# Supplementary Note: Sequential Edits to a Three-Helix Minibinder Against Bacterial Endonuclease V

The target is bacterial Endonuclease V.

Target sequence: MILAVDVQYDADCGYAAGLLFERWDALTPAATICKKQAGVGEYVPGEFYKRELPCILALLGELDQLPEVVVIDGFVFLDGHSHAGLGKHLYDALDGKAKVIGVAKTSYAGIGDNYKLLRGDSIKPLFITCIGLELAEAKEHIAAMHGPHRMPVLLKTVDRICREQALAGAAGIAQDLPQS

Starting binder sequence: QDFFFNFFKKRLSPKQFKDFQKEYMELEEKYKKKVEEAGGETKEIFKEYMREFTDLFRKYVRAAFSQ

Co-folded model of the target and the binder:
Amino acid sequence: MILAVDVQYDADCGYAAGLLFERWDALTPAATICKKQAGVGEYVPGEFYKRELPCILALLGELDQLPEVVVIDGFVFLDGHSHAGLGKHLYDALDGKAKVIGVAKTSYAGIGDNYKLLRGDSIKPLFITCIGLELAEAKEHIAAMHGPHRMPVLLKTVDRICREQALAGAAGIAQDLPQS
Amino acid sequence: QDFFFNFFKKRLSPKQFKDFQKEYMELEEKYKKKVEEAGGETKEIFKEYMREFTDLFRKYVRAAFSQ
């Protein structure tokens, strides 16, 4: 199983969403999971991403088994190989029991061209970083994901669901999501 | 209240899960105080927090897979 995750914030709450799927080219998820975490505290701008990692771990904690691969919106390594990002911290927190792939829409200074992936007709690359598997394999997986544009459909879907959960929470309305 | 991780609750002993909860709360309070006392740049505090948080979760992930 593969899990794509995203996190959004509103007030002192973190909203995590995840899509489970079995095949990299899946058109639709096998299951959708969401987790709200209250009391995450005030977000410290810039380098303080402590709120994001606990939200992802809480979401993973709803599963009976860890996925083989977790896909995050961001970086495993900020420079591709040594400067730990969110994904490296996630991998270490899970004791390497799940592989992690980071998919980022914008570059970080110093990241090399070998981390770039072009999809569809886009001239704007995605930036792929990973741990627990080879970079070439991670790039092949993301390239195989369903969708005709730069961002895979399932990664756009998890972002949309996450934003909808955060907006519903701010309005005091929780949405029930379909389960497989 | 909702500091808990259902995966840990299902796989850890009741004592181990209580220990996790306590250690997590102590870690969060420790770094809340450090941020309040810094009065400025928090970059190094953030690095320390991430290291300790990661080590805490890894400890209990290892325990959960040892059951």
């Amino acid at each position: 199983m593969i899990l794509a995750v995203d996190v959004q914030y509103d007030a002192d709450c973190g909203y995590a969403a995840g899509l489970l799927f079995e095949r990299w080219d899946a058109l639709t998820p096998a299951a959708t999971i969401c987790k709200k975490q209250a009391g995450v505290g005030e977000y410290v701008p810039g380098e303080f991403y402590k709120r994001e990692l606990p939200c992802i771990l809480a979401l993973l904690g709803e599963l009976d088994q860890l996925p083989e691969v977790v896909v995050i919106d961001g970086f495993v390594f900020l420079d591709g190989h040594s400067h730990a990002g969110l994904g490296k911290h996630l991998y270490d927190a899970l004791d390497g029991k799940a592989k992690v792939i980071g998919v980022a829409k914008t570059s970080y200074a110093g990241i090399g061209d070998n981390y770039k992936l072009l999809r569809g007709d886009s001239i704007k690359p995605l930036f792929i970083t990973c741990i627990g598997l080879e970079l070439a394999e991670a790039k092949e997986h993301i390239a195989a994901m369903h969708g005709p544009h730069r961002m895979p459909v399932l990664l756009k879907t998890v972002d949309r669901i996450c934003r909808e959960q955060a907006l519903a929470g701010a309005a005091g309305i929780a949405q029930d999501l379909p389960q497989s | 209240q909702d500091f808990f991780f259902n995966f840990f609750k299902k796989r850890l002993s009741p004592k181990q899960f209580k220990d996790f909860q306590k250690e997590y709360m102590e870690l969060e309070e420790k770094y809340k105080k450090k941020v309040e006392e810094a009065g400025g740049e928090t970059k190094e505090i953030f690095k320390e927090y991430m290291r300790e948080f990661t080590d805490l979760f890894r400890k209990y992930v290892r325990a959960a897979f040892s059951q």

The structures and outcomes below are all computed, not measured: each binding effect is read from a modelled complex.

**1.** The first variant carries two edits on helix 3, threonine 54 to aspartate and phenylalanine 65 to leucine, and it underperforms the starting design by a wide margin in silico. In the starting design, binder Thr54 sits against target Asp92 and Ala93, while binder Phe65 covers target Leu66 and Lys97. The variant has no reliably modelled pose, so its new contacts cannot be read. Placing a negative charge beside Asp92 is a likely source of repulsion, but the two edits cannot be separated. The starting design remains the working design.

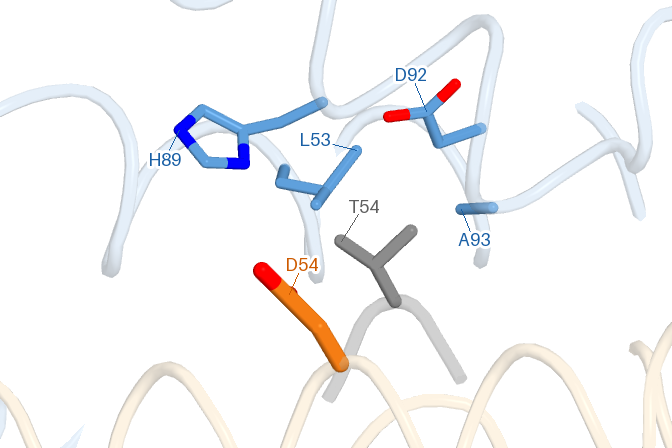
Close-up of threonine 54 to aspartate, with the old side chain in gray, the new one in orange and target Leu53, His89, Asp92 and Ala93 in blue. Each close-up shows one of several predicted models, with close polar atoms joined by dashes; the text counts only contacts that most of the models share.

**2.** Threonine 54 to isoleucine, a single edit, outperforms the starting design in silico. Thr54 touches target Asp92 and Ala93; Ile54 keeps both and adds Leu53 and His89. The pose shifts slightly, bringing binder Tyr31 against target Arg51, while binder Phe46 loses Glu47 and binder Met50 loses His89. The larger, wholly nonpolar side chain probably suits Leu53 and Ala93 better. This variant becomes the working design.

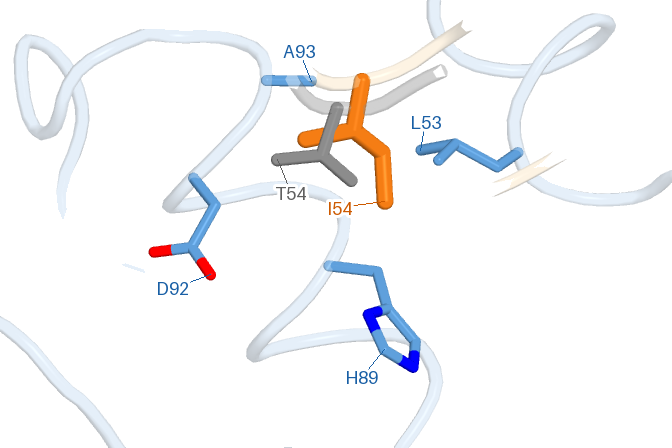
Close-up of threonine 54 to isoleucine, with target Leu53, His89, Asp92 and Ala93.

**3.** Phenylalanine 4 to isoleucine, at the start of helix 1, performs about on par with the working design in silico. Phe4 lies on target Leu60 and Gly61, whereas Ile4 rests on Pro54. As the pose shifts, binder Phe7 gains Leu60 and Leu94, and binder Arg11 gains a hydrogen bond to the backbone of Leu63; binder Tyr31 loses Arg51 and binder Phe53 loses Pro54. These gains and losses may roughly cancel. The working design is unchanged.

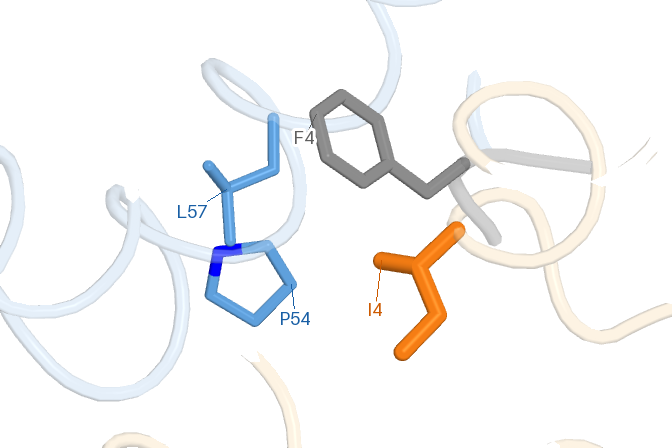
Close-up of phenylalanine 4 to isoleucine, with the old binder laid onto the new pose and target Pro54 and Leu57 shown.

**4.** Phenylalanine 4 to leucine underperforms the working design in silico. The contacts of Phe4 with target Leu60 and Gly61 disappear, and Leu4 finds no steady replacement. Elsewhere, binder Glu41 gains a salt bridge with target Lys50 and binder Phe46 also reaches Lys50, but binder Phe3, Tyr31 and Phe53 lose Pro54, Arg51 and Leu53 respectively. The lost nonpolar contact at position 4 probably contributes. The working design stays.

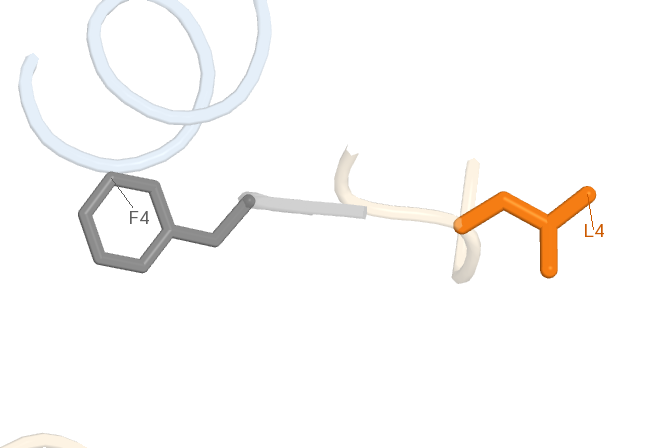
Close-up of phenylalanine 4 to leucine, with the old binder laid onto the new pose and no target residue close enough to be drawn.

**5.** Arginine 58 to tyrosine, in the middle of helix 3, falls far short of the working design in silico. Arg58 lies against target Asp95, and its backbone hydrogen-bonds with the backbone of Ala93. In the variant the binder settles in a different pose, where Tyr58 meets target Thr28, Pro29 and Thr157 and hydrogen-bonds to Thr32. Losing a positive charge from an acidic patch is a plausible cause. The edit is not carried forward.

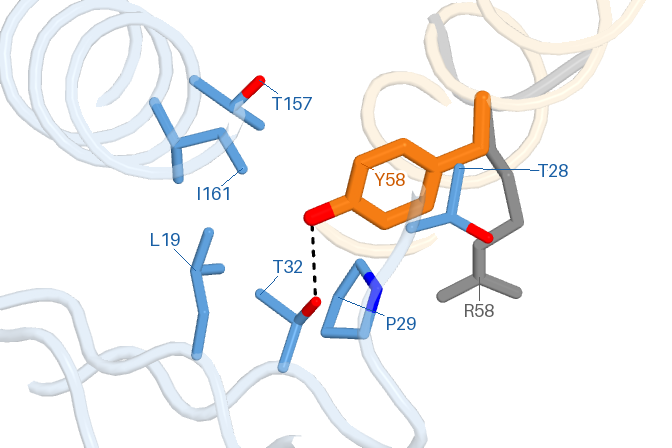
Close-up of arginine 58 to tyrosine, with the old binder laid onto the new pose and target Leu19, Thr28, Pro29, Thr32, Thr157 and Ile161 shown.

**6.** Isoleucine 54 to histidine also underperforms the working design by a wide margin in silico. Ile54 touches target Leu53, His89, Asp92 and Ala93; with His54 the complex is not modelled reliably enough to say what replaces them. Histidine is more polar than isoleucine and probably fits the nonpolar part of this site less well. Ile54 is retained.

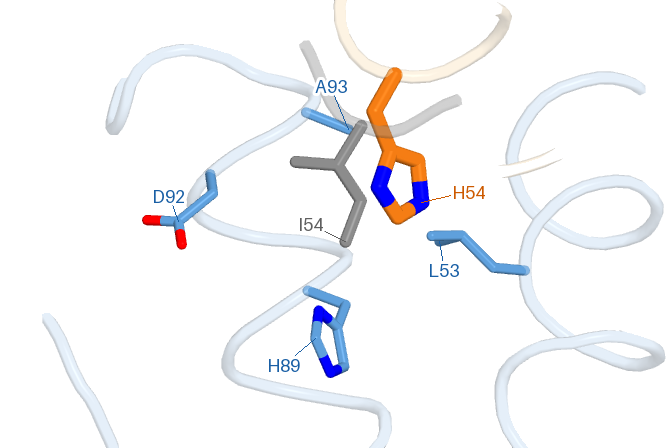
Close-up of isoleucine 54 to histidine, with target Leu53, His89, Asp92 and Ala93.

**7.** Arginine 58 to asparagine is another edit that greatly underperforms the working design in silico. The starting point is again Arg58 against target Asp95, with a backbone pairing to Ala93. No dependable pose emerges for Asn58. Asparagine is shorter and uncharged, so it cannot offer Asp95 an opposite charge, which may explain the drop. Arg58 stays.

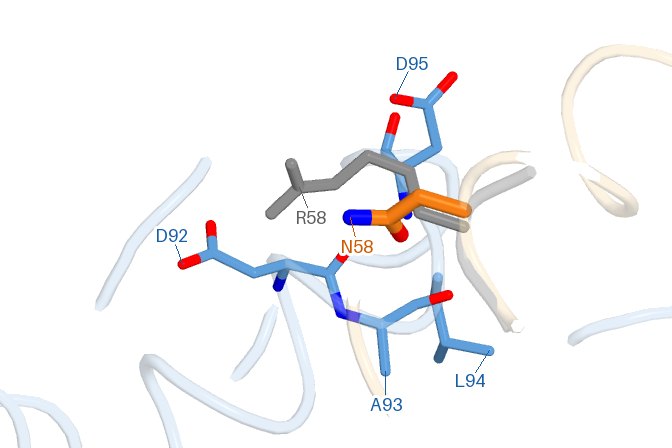
Close-up of arginine 58 to asparagine, with the variant laid onto the earlier design's pose and target Asp92, Ala93, Leu94 and Asp95 shown.

**8.** Tyrosine 31 to glutamine on helix 2 and arginine 62 to methionine on helix 3, made together, leave the variant far behind the working design in silico. Tyr31 packs against and hydrogen-bonds to target Arg51, and Arg62 forms a salt bridge with target Asp95. The new pose is too uncertain to show what Gln31 or Met62 does. Methionine cannot replace the charge pairing, but the result belongs to both edits jointly. Neither is kept.

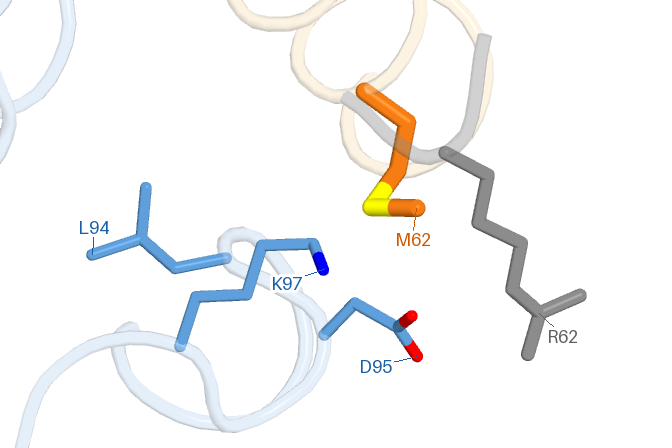
Close-up of arginine 62 to methionine, with target Leu94, Asp95 and Lys97.

**9.** Tyrosine 49 to aspartate, on helix 3, underperforms the working design by a wide margin in silico. Tyr49 has only marginal contact with target Arg51, and Asp49 has equally little with Phe48. The shifted pose brings binder Phe7 to Gln65 and binder Phe46 to Glu47 and Arg51, while Tyr31 loses Arg51 and Phe46 loses target Tyr49. These contacts do not account for so large a drop. The working design stands.

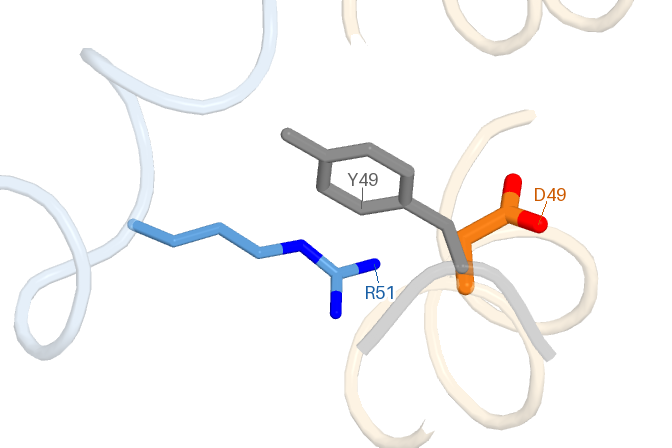
Close-up of tyrosine 49 to aspartate, with target Arg51.

**10.** Glutamate 28 to histidine, on helix 2, matches the working design in silico, with no clear difference. Neither Glu28 nor His28 holds a steady target contact, which fits the flat result. Small shifts elsewhere give binder Met50 contact with target Lys50 at the cost of Leu53, and remove Tyr31 from Arg51 and Phe46 from target Tyr49. Glu28 remains.

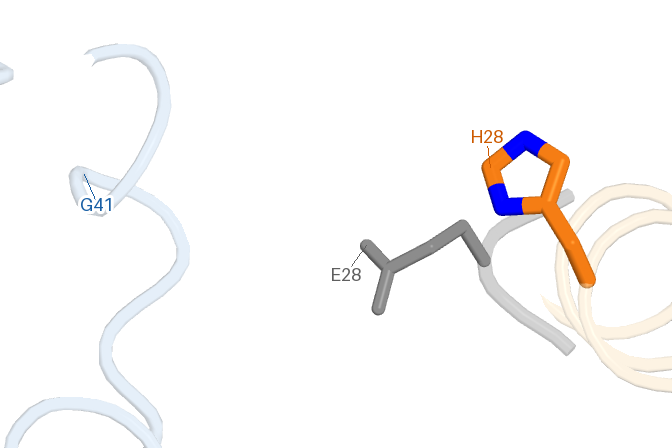
Close-up of glutamate 28 to histidine, with target Gly41.

**11.** Phenylalanine 7 to lysine, on helix 1, greatly underperforms the working design in silico. Phe7 packs against target Leu66. Lys7 turns to target Glu62 instead and forms a salt bridge with it, while binder Phe3 loses Pro54 as the pose shifts. The new charge pairing apparently does not repay the lost nonpolar contact. Phe7 is retained.

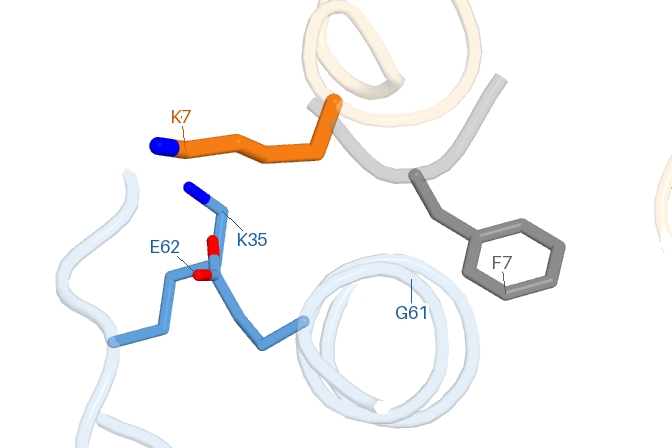
Close-up of phenylalanine 7 to lysine, with the old binder laid onto the new pose and target Lys35, Gly61 and Glu62 shown.

**12.** Arginine 62 to threonine and phenylalanine 65 to tryptophan, paired near the end of helix 3, underperform the working design by a wide margin in silico. Arg62 pairs with target Asp95, and Phe65 covers Leu66 and Lys97. The variant's pose is not predicted with confidence, so the fate of either contact is unknown. Threonine removes the positive charge facing Asp95, a likely cost, though the share due to Trp65 cannot be isolated. Both edits are dropped.

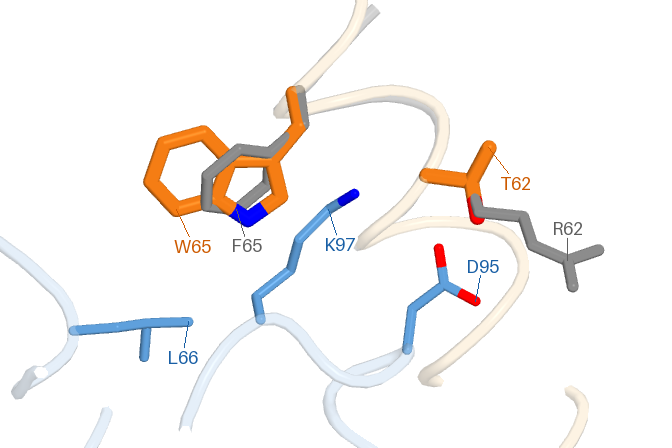
Close-up of arginine 62 to threonine and phenylalanine 65 to tryptophan, with the variant laid onto the earlier design's pose and target Leu66, Asp95 and Lys97 shown.

**13.** Phenylalanine 46 to methionine, at the start of the helix 3 contact surface, outperforms the working design in silico. Phe46 packs on target Tyr49, while Met46 moves to Lys50. With the shift, binder Phe4 gains Pro54, binder Lys10 gains a hydrogen bond to the backbone of Glu62, and Met50 gains target Tyr49; Tyr31 loses Arg51 and Phe53 loses Pro54. The contacts do not single out a reason. Met46 enters the working design.

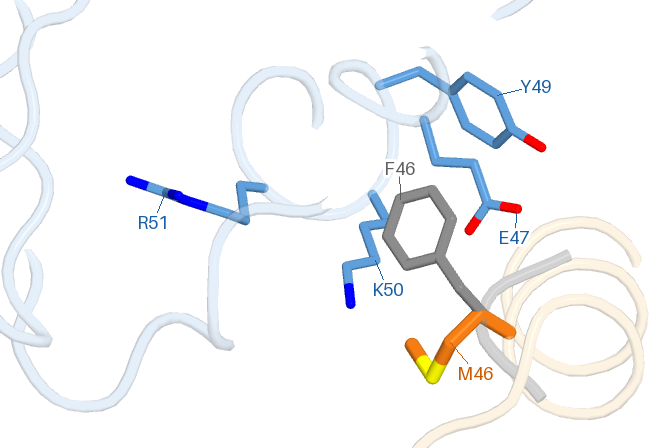
Close-up of phenylalanine 46 to methionine, with target Glu47, Tyr49, Lys50 and Arg51.

**14.** Tyrosine 49 to phenylalanine and methionine 50 to glutamate, neighbors on helix 3, together outperform the working design in silico. Tyr49 holds no steady contact, whereas Phe49 packs on target Pro45 and Phe48. Met50 gives up target Tyr49, Lys50 and Leu53; Glu50 meets Phe48 and forms a salt bridge with Arg51. Binder Asp2 also pairs with Lys35, and Phe53 reaches Phe48, while Lys10 loses its bond to Glu62 and Met46 loses Lys50. Added nonpolar contact and opposite charges plausibly both help, but their shares are unresolved. Both edits are carried forward.

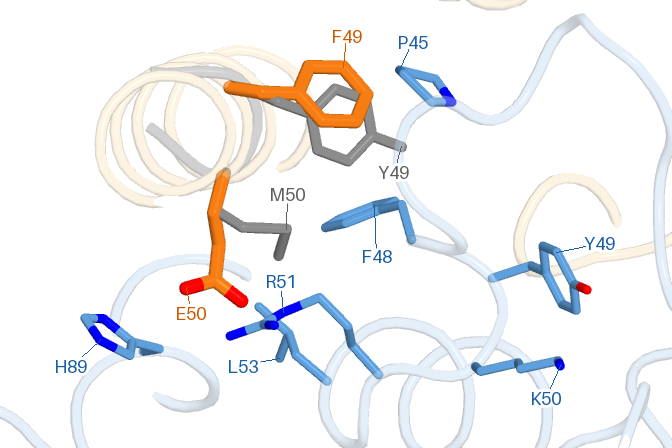
Close-up of tyrosine 49 to phenylalanine and methionine 50 to glutamate, with target Pro45, Phe48, Tyr49, Lys50, Arg51, Leu53 and His89.

**15.** Lysine 47 to aspartate, also on helix 3, performs about level with the working design in silico. Lys47 has no steady contact, and Asp47 gains a salt bridge with target Arg51. Binder Phe3 gains Pro54 and a backbone hydrogen bond to Gln37, but Phe4 loses Leu57 and binder Glu41 comes near the like-charged Glu47. Since Glu50 already pairs with Arg51, a second acid may add little. Lys47 stays.

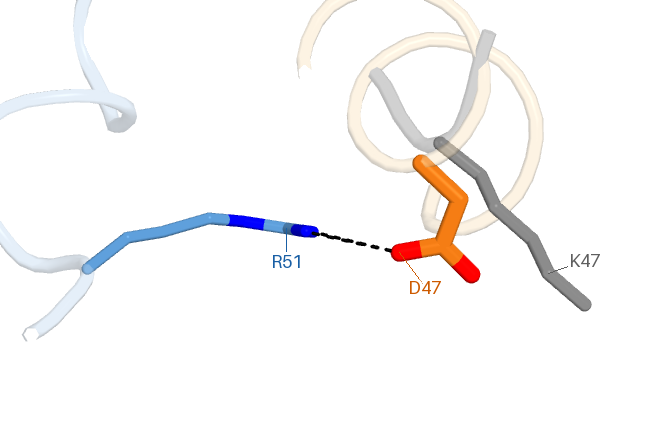
Close-up of lysine 47 to aspartate, with target Arg51.

The overall best is therefore the design from variant 14, which carries isoleucine 54, methionine 46, phenylalanine 49 and glutamate 50. It outperforms the starting design by a wide margin in silico, and its interface is modelled with confidence.

Final binder sequence: QDFFFNFFKKRLSPKQFKDFQKEYMELEEKYKKKVEEAGGETKEIMKEFEREFIDLFRKYVRAAFSQ

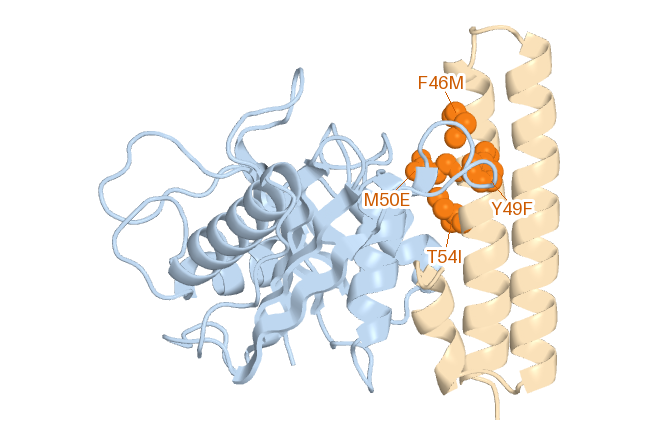
The whole final complex, with the target in pale blue, the binder in pale orange and the side chains that differ from the start as orange spheres.

**What this target wants from a binder.** The predictions favor a nonpolar core flanked by well-placed charges. On helix 1, position 7 calls for a nonpolar side chain: Phe7 covers target Leu60, Gly61, Leu66 and Leu94, and lysine there fares far worse despite its salt bridge. Position 4 tolerates phenylalanine or isoleucine, with leucine less favored.

On helix 3, position 54 favors isoleucine over threonine beside Leu53 and Ala93. Histidine is strongly disfavored, and aspartate looks poor too, though it was tried only alongside another edit. Position 58 favors arginine next to Asp92 and Asp95; neither tyrosine nor asparagine substitutes. Arg62 also pairs with Asp95, and both variants lacking it fare badly, but each carries a second edit. The same caution applies to replacing Phe65.

Near Pro45, Phe48 and Arg51, the predictions favor methionine at 46 and, as a pair, phenylalanine at 49 with glutamate at 50. Aspartate at 49 is best avoided. Positions 28 and 47 are more forgiving of the single edits tried. Overall, the predictions favor keeping nonpolar side chains on the leucine-rich surface, arginine facing the Asp92 and Asp95 patch, and an acid within reach of Arg51, and they caution against trading a buried nonpolar contact for a new charge.